Sequence changes in a nanobody modelled against a Moorena acyltransferase

An asparagine in a loop of the target, an acyltransferase from an unclassified Moorena, lay where CDR1 and CDR3 of the starting nanobody converged, and formed hydrogen bonds with both. All structures and binding effects were computed with a model rather than measured.

Target sequence (possibly a single domain): MRCTRCHIQTHPGSSITIGNGTRIHTRSEVKGDVAIGNSVCCAANVFISSGRHMYDYVPELTINEQDQKYLEDHGKNYSNPIVISDNCWLGINVVVTEGITIGSGCVIGANTVATKNIPPYSVAGGVPAKVLKKRLP

Starting nanobody: EVQLVESGGGLVQTGDSLRLSCAASGSTDDINYMAWFRQAPGKQRELVARVLVNGNTRYADFAKVRFTISRDTAKQTVYLQMSSLRPEDTAVYYCAVGIDRRIYWGQGTQVTVSS

Here is the predicted structure of the unmutated complex.
């Protein structure tokens, strides 16, 4: 794995694994409980985080109050694992949100926000991401 | 909509083994991971182990040596093999399944380990 000027950060009770031949380019961030497979190409400024703020936990509270309440109730911040499978290409400025799997062989276009599982061998793009076509017939 | 059916809990003695099972049914095509959590009285619910769709596993420190998580993909069932049980393992054990950013929980199965 090669990571130049990028940020890889875990928390207690989480882990990050990154497979062989995977490259993560400058300004990219990988945070929380994330598994990245082999031969993945993350372009610059890709953001992959298994966490999020609590906005729907106790909606009458402020965001910071909800995060604190969640921490008190559960002993840790919210995290929902992410899987990025082998042989994917994540374009520049891609965001991958919590709790999803990107299937093997996917191409994720620049500036995409992936908020749902993406099936293997997909070309996906947009905010939120949609599958645009398959790589294989 | 996903239904989780847990089984295998019970009362055992220190040193015994148990195998917990959790079968997922319904809309299970997009499972991201399956996991076991536990909650002792007066304690916070804590991760025991989880297995991702790619087979990657993670264990809490207390579970790394004594517990094994595994998944039967054909049956959409996750197992927790617990060995060398201790009184501090007494808790309600919950199955959890992550699908497309949502987490589904089972009803829990009680494990009680006597001295």

Residues were numbered sequentially along each chain, not by an antibody scheme. Besides that asparagine, Asn117, the target presented Glu98 and Gly99 to CDR3, Asn80 and Pro81 to CDR1, and Val83 and Asp33 to CDR2. Every change was made in the nanobody, starting from the parent sequence, meaning the best design so far.

(1) With asparagine in place of Asp100 and serine in place of Arg101, both in CDR3, computed binding went up. Asn100 still lay against target Lys116 and Asn117 and bonded to the latter's backbone. Ser101 traded a salt bridge with target Glu98 for a hydrogen bond to its backbone, retaining main-chain bonds to Asn80 and Gly99. Neither charge seemed essential, and both changes were carried forward.

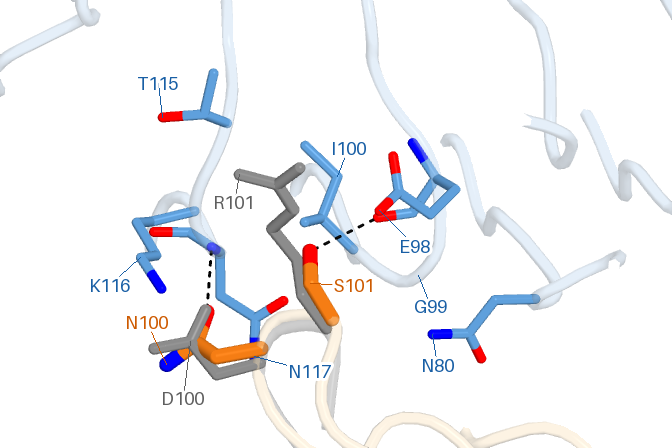
Asn100 and Ser101 near target Glu98 and Asn117, with old side chains gray, new ones orange and target residues blue. Throughout, dashed lines are the polar contacts of just the one model drawn; the discussion ignores those that don't recur across predictions.

(2) Asparagine in place of Tyr33, in CDR1, gave a poorer predicted binder. Like tyrosine, it hydrogen-bonded to target Asn80 and touched Pro81, so the local contacts did not explain the decline. An aromatic ring may have covered the proline better; framework Gln44 also lost its packing with target Asp73 and His74.

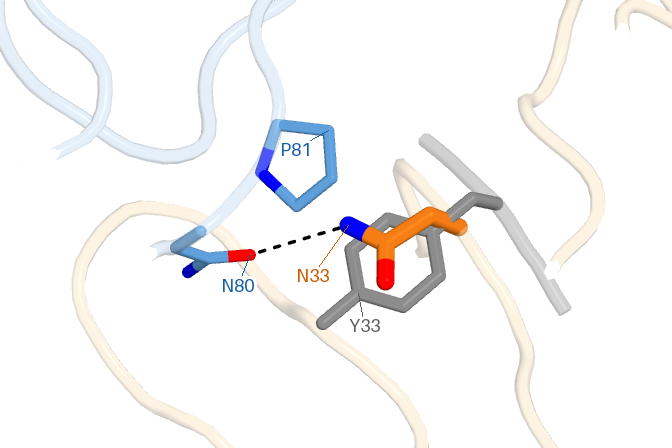
Asparagine in place of Tyr33, beside target Asn80 and Pro81.

(3) With alanine in place of Asn100 and arginine in place of Ser101, the modelled interface deteriorated sharply. The nanobody could not be placed reliably. Since the starting design had accommodated Arg101, suspicion fell on alanine, whose methyl group could not hydrogen-bond to the backbone of target Asn117.

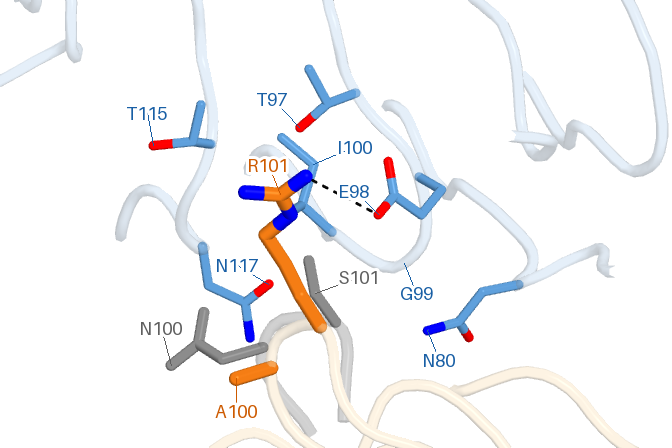
Ala100 and Arg101 with target Glu98, Thr115 and Asn117.

(4) Histidine in place of Tyr33, together with threonine in place of Asn56 in CDR2, was predicted to diminish binding. His33 stayed against target Pro81 but lost the hydrogen bond to Asn80, while Thr56 gave up one to target Thr17. Either loss could have contributed.

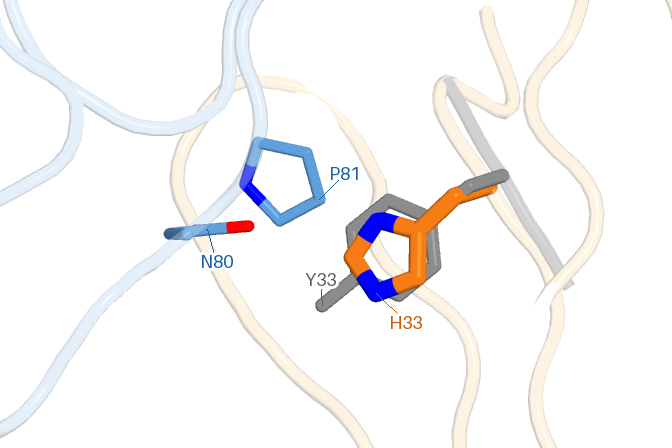
Histidine in place of Tyr33, near target Asn80 and Pro81.

(5) A design with methionine in place of Arg50 and tryptophan in place of Leu52 greatly underperformed in silico. No dependable binding mode emerged. In the parent sequence, these CDR2 residues had respectively formed a salt bridge with target Asp33 and rested on Pro81 and Val83. Methionine removed the charge, and tryptophan may have crowded the nonpolar patch.

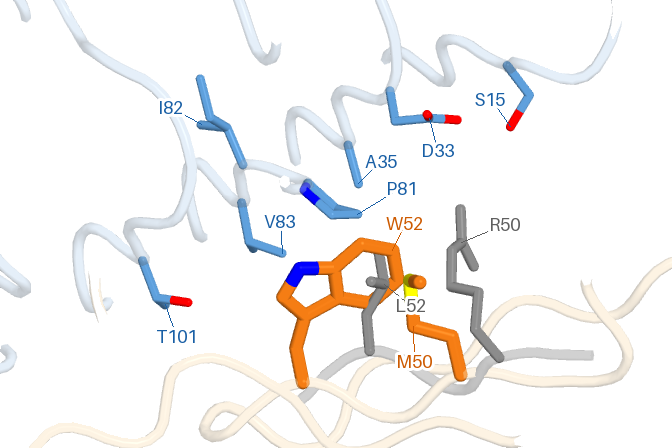
Met50 and Trp52 with target Asp33, Pro81 and Val83.

(6) Asparagine in place of Arg50, alanine in place of both Arg58 and Ser101, and lysine in place of Arg102 sent computed binding far down. The geometry of the complex became uncertain. Both CDR2 arginines had paired with target Asp33, whereas Arg102 had only grazed target Asn80, so lost charge pairing was a plausible, unisolated cause.

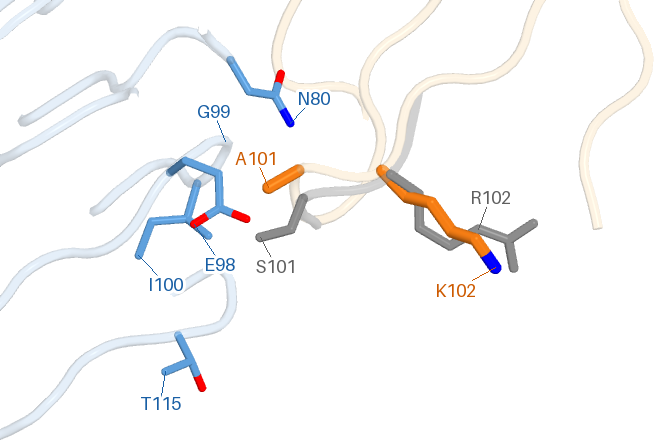
Ala101 and Lys102 superposed on the parent pose, near target Asn80 and Glu98.

(7) Phenylalanine in place of Asn100 with glycine in place of Ser101 made a much poorer predicted binder. Its orientation was unresolved. The changes removed the polar side chains that had faced the target backbone at Asn117 and Glu98, and glycine may also have loosened CDR3.

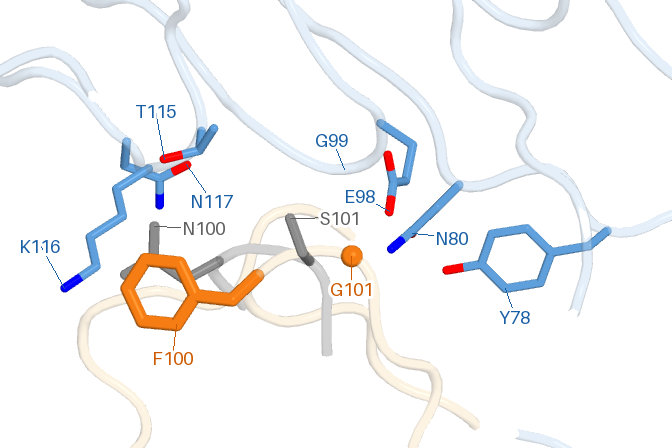
Phe100 and Gly101 with target Glu98, Lys116 and Asn117.

(8) Phenylalanine in place of Asn100, on its own, was predicted to diminish binding severely. No trustworthy pose was found, so this change sufficed without the glycine. A bulky ring apparently could not stand in for a small amide bonded to the backbone of target Asn117.

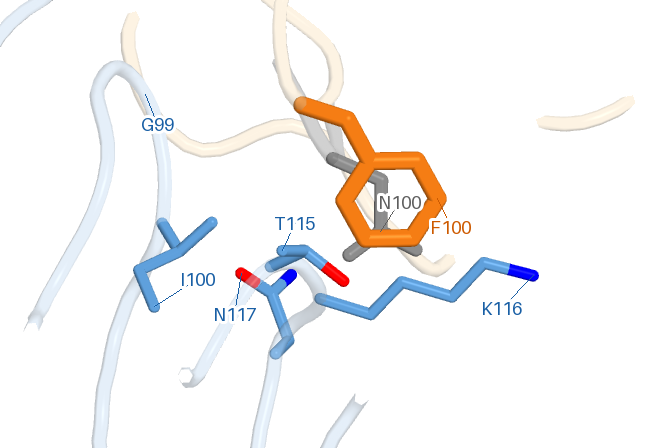
Phenylalanine in place of Asn100, with target Lys116 and Asn117.

(9) With aspartate in place of Ser101 and leucine in place of Ile103, computed binding went down steeply. The model offered no reliable complex. Aspartate may have been repelled by target Glu98, whose backbone serine had bonded, although reshaping the side chain that lay against target Asn80 could also have mattered.

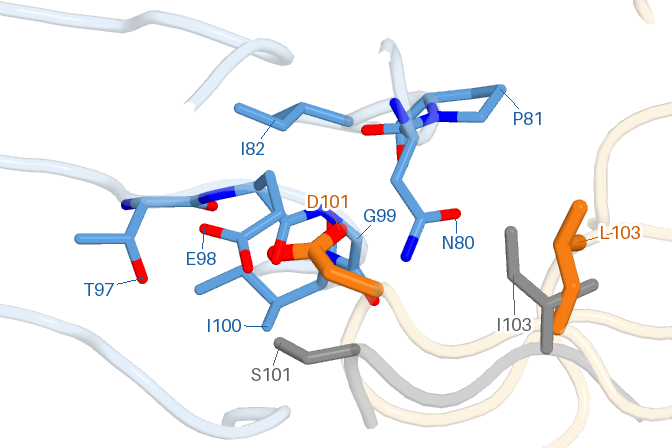
Asp101 and Leu103 overlaid on the parent pose, near target Asn80 and Glu98.

(10) Tyrosine in place of both Asn32 and Asn100 underperformed in silico. The nanobody adopted a different pose, with Tyr32 against target Gln68 and Tyr100 lacking a stable partner. Asn32 had hydrogen-bonded to target Gly99, Thr101 and Asn117, and Asn100 to Asn117, a compact network that probably left little room for rings.

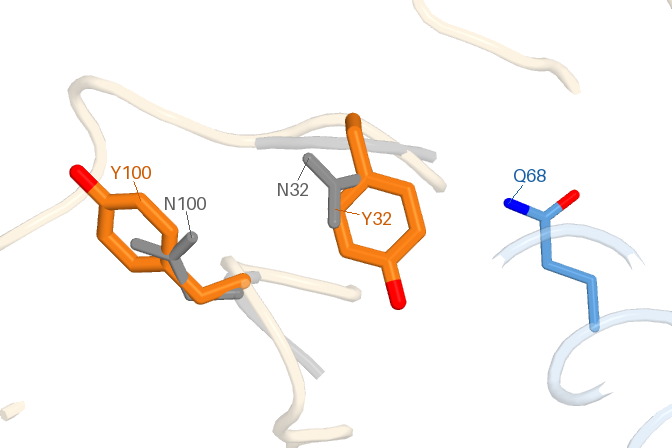
Tyr32 and Tyr100 with target Gln68, the parent nanobody overlaid on this design's pose.

(11) Serine in place of both Asp29 and Asp30, aspartate in place of Asn100 and arginine in place of Ser101 yielded a poorer predicted binder. Contacts at the two CDR1 positions were unaltered. Arg101 regained its salt bridge with target Glu98, but nanobody Asn32 lost its bond to target Gly99. Reversal of the changes in design 1 may have accounted for the result.

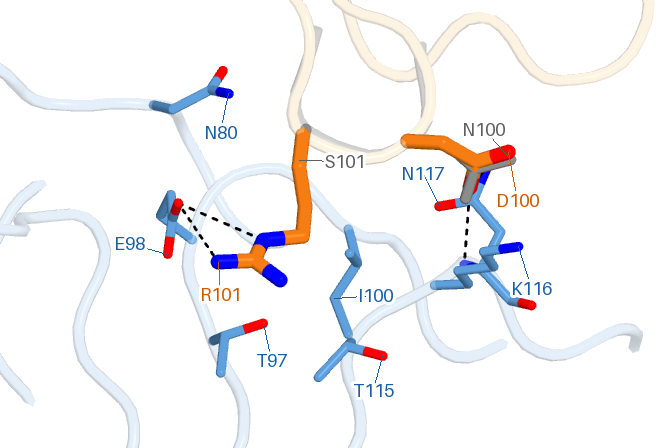
Asp100 and Arg101 near target Glu98, Thr115 and Asn117.

(12) With methionine in place of Asp30, the modelled interface improved. Aspartate had offered only a main-chain hydrogen bond to target Asn117. Methionine kept it and laid its flexible, nonpolar side chain across target Thr101, Asn117, Ile118 and Pro119. This apparently outweighed the contacts nanobody Asn32 lost with target Ile100 and Asn117, and the design became the parent sequence.

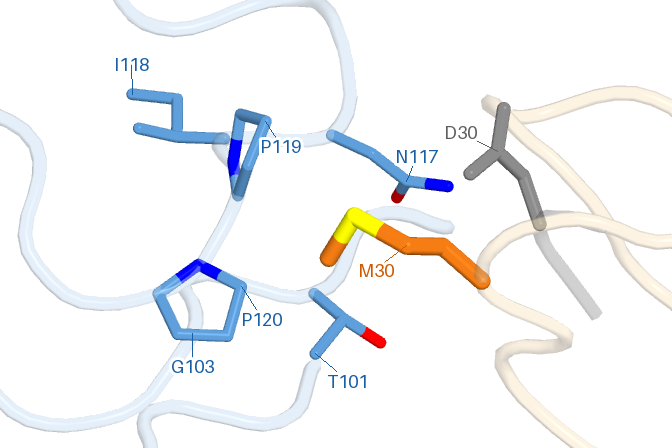
Methionine in place of Asp30, with target Thr101, Asn117, Ile118 and Pro119.

(13) Threonine in place of Ile99 and serine in place of Asn100 drove computed binding far down. CDR3 appeared to shift: the Thr99 backbone bonded to target Asn80, while Ser100 left target Lys116 and Asn117 and made only glancing contacts. Nanobody Met30 also lost its bond to target Asn117 and its packing with Ile118 and Pro119, suggesting that the loops depended on each other.

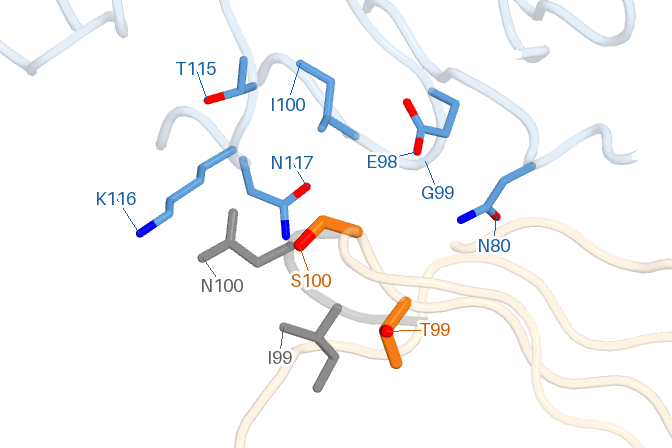
Thr99 and Ser100 with target Asn80, Lys116 and Asn117.

(14) Aspartate in place of Met30 with threonine in place of Asn56 was predicted to diminish binding. The methionine packing and the bond to target Thr17 both disappeared, although nanobody Asn32 recovered contacts. Design 12 suggested that losing methionine was at least partly responsible.

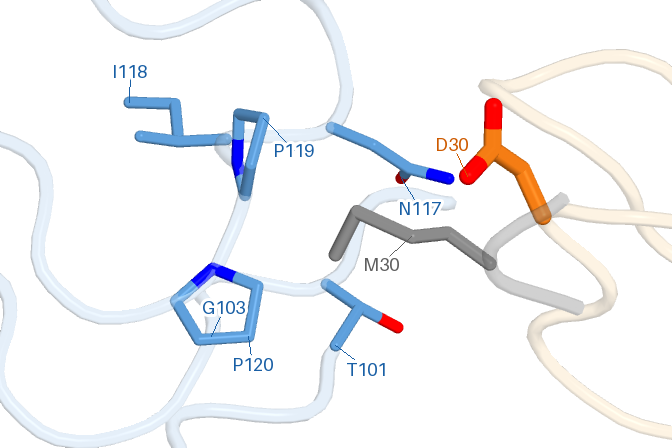
Aspartate in place of Met30, near target Asn117, Ile118 and Pro119.

(15) With phenylalanine in place of Tyr33, valine in place of Arg50, proline in place of Ile99 and aspartate in place of Asn100, the modelled interface deteriorated greatly. No credible pose remained to interpret. Possible causes included removal of the groups that had bonded to target Asn80 and Asp33, and a proline constraint on CDR3.

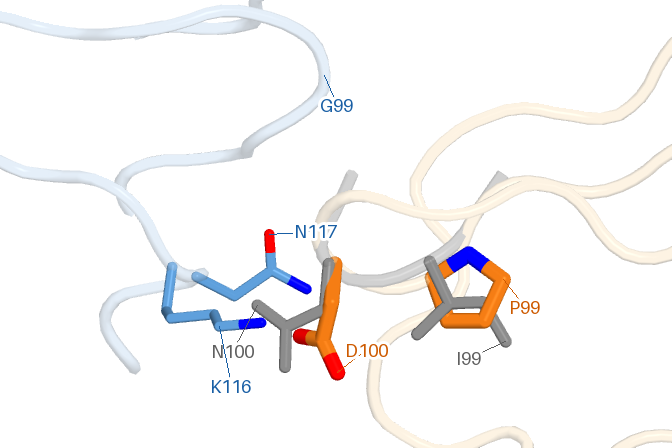
Pro99 and Asp100 superposed on the parent pose, near target Lys116 and Asn117.

(16) Arginine in place of Asn32 produced a far poorer predicted binder. Its position on the target was uncertain. Asparagine had hydrogen-bonded to target Thr101 and the Ile100 backbone, in a space probably too confined for a long, charged side chain.

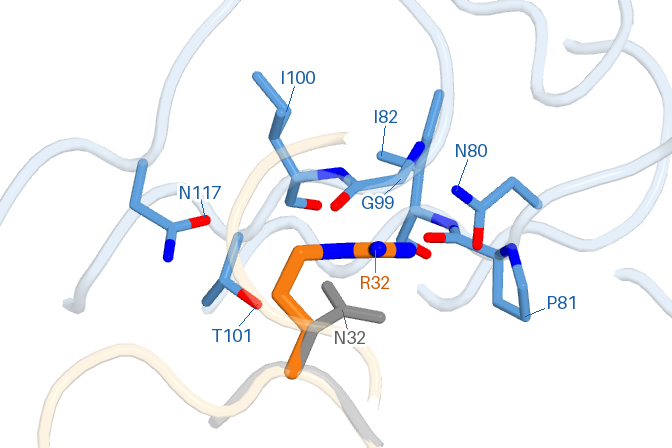
Arginine in place of Asn32, overlaid on the parent pose beside target Ile100 and Thr101.

(17) A design with glycine in place of Asn56, lysine in place of both Arg58 and Ser101, and leucine in place of Ile99 outperformed the parent sequence in silico. Lys101 kept serine's hydrogen bonds and added a salt bridge to target Glu98, a bond to Thr97 and packing against Ile100 and Thr115. Lys58 paired with target Asp33, while Leu99, like isoleucine, only brushed target Asn117. Bonds from nanobody positions 56 and 33 to target Thr17 and Asn80 were lost. The lysines plausibly helped, but no change was isolated, and all four were carried forward.

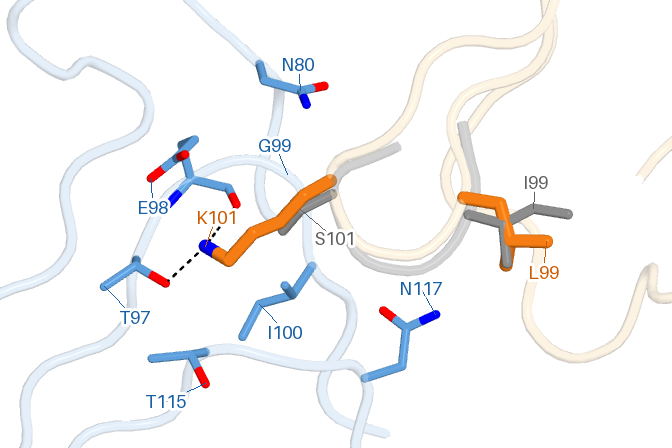
Leu99 and Lys101 with target Thr97, Glu98, Thr115 and Asn117.

(18) With phenylalanine in place of Tyr33 and histidine in place of Leu52, computed binding went down sharply. Both residues still touched target Pro81, and His52 still reached Val83, so their contacts explained little. Polar histidine may have suited this patch poorly, and nanobody Lys58 lost its salt bridge with target Asp33.

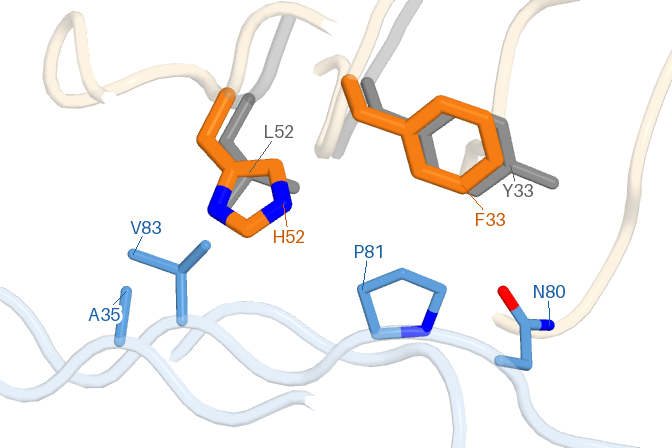
Phe33 and His52 beside target Pro81 and Val83.

Design 17 was the best overall, a far better predicted binder than the starting nanobody, with a confidently modelled interface. It differed from the start in carrying Met30, Gly56, Lys58, Leu99, Asn100 and Lys101.

Final nanobody: EVQLVESGGGLVQTGDSLRLSCAASGSTDMINYMAWFRQAPGKQRELVARVLVNGGTKYADFAKVRFTISRDTAKQTVYLQMSSLRPEDTAVYYCAVGLNKRIYWGQGTQVTVSS

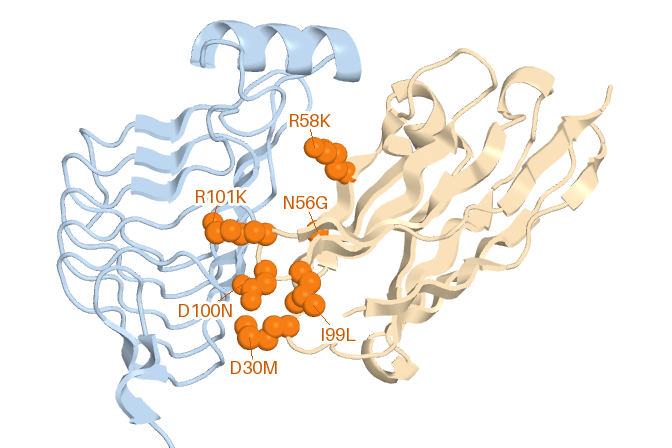
The final complex, with the target pale blue, the nanobody pale orange and side chains that differed from the start as orange spheres.

Around target Thr101 and Asn117, the predictions favored compact hydrogen-bonding asparagines at nanobody positions 32 and 100, with methionine at 30 reaching target Ile118 and Pro119. Nanobody position 101 bonded through its main chain and accepted serine or a basic residue, with lysine facing target Glu98 in the best design. The predictions also favored keeping Tyr33 and nonpolar Leu52 over the target's Pro81 and Val83 patch, and positive charges at nanobody positions 50 and 58 opposite target Asp33.

Single changes argued against arginine at nanobody position 32, asparagine at 33 and phenylalanine at 100. Less conclusively, combined changes suggested that predicted binding suffered on neutralizing position 50, putting a ring at 52, shrinking position 100 or placing an acid at 101.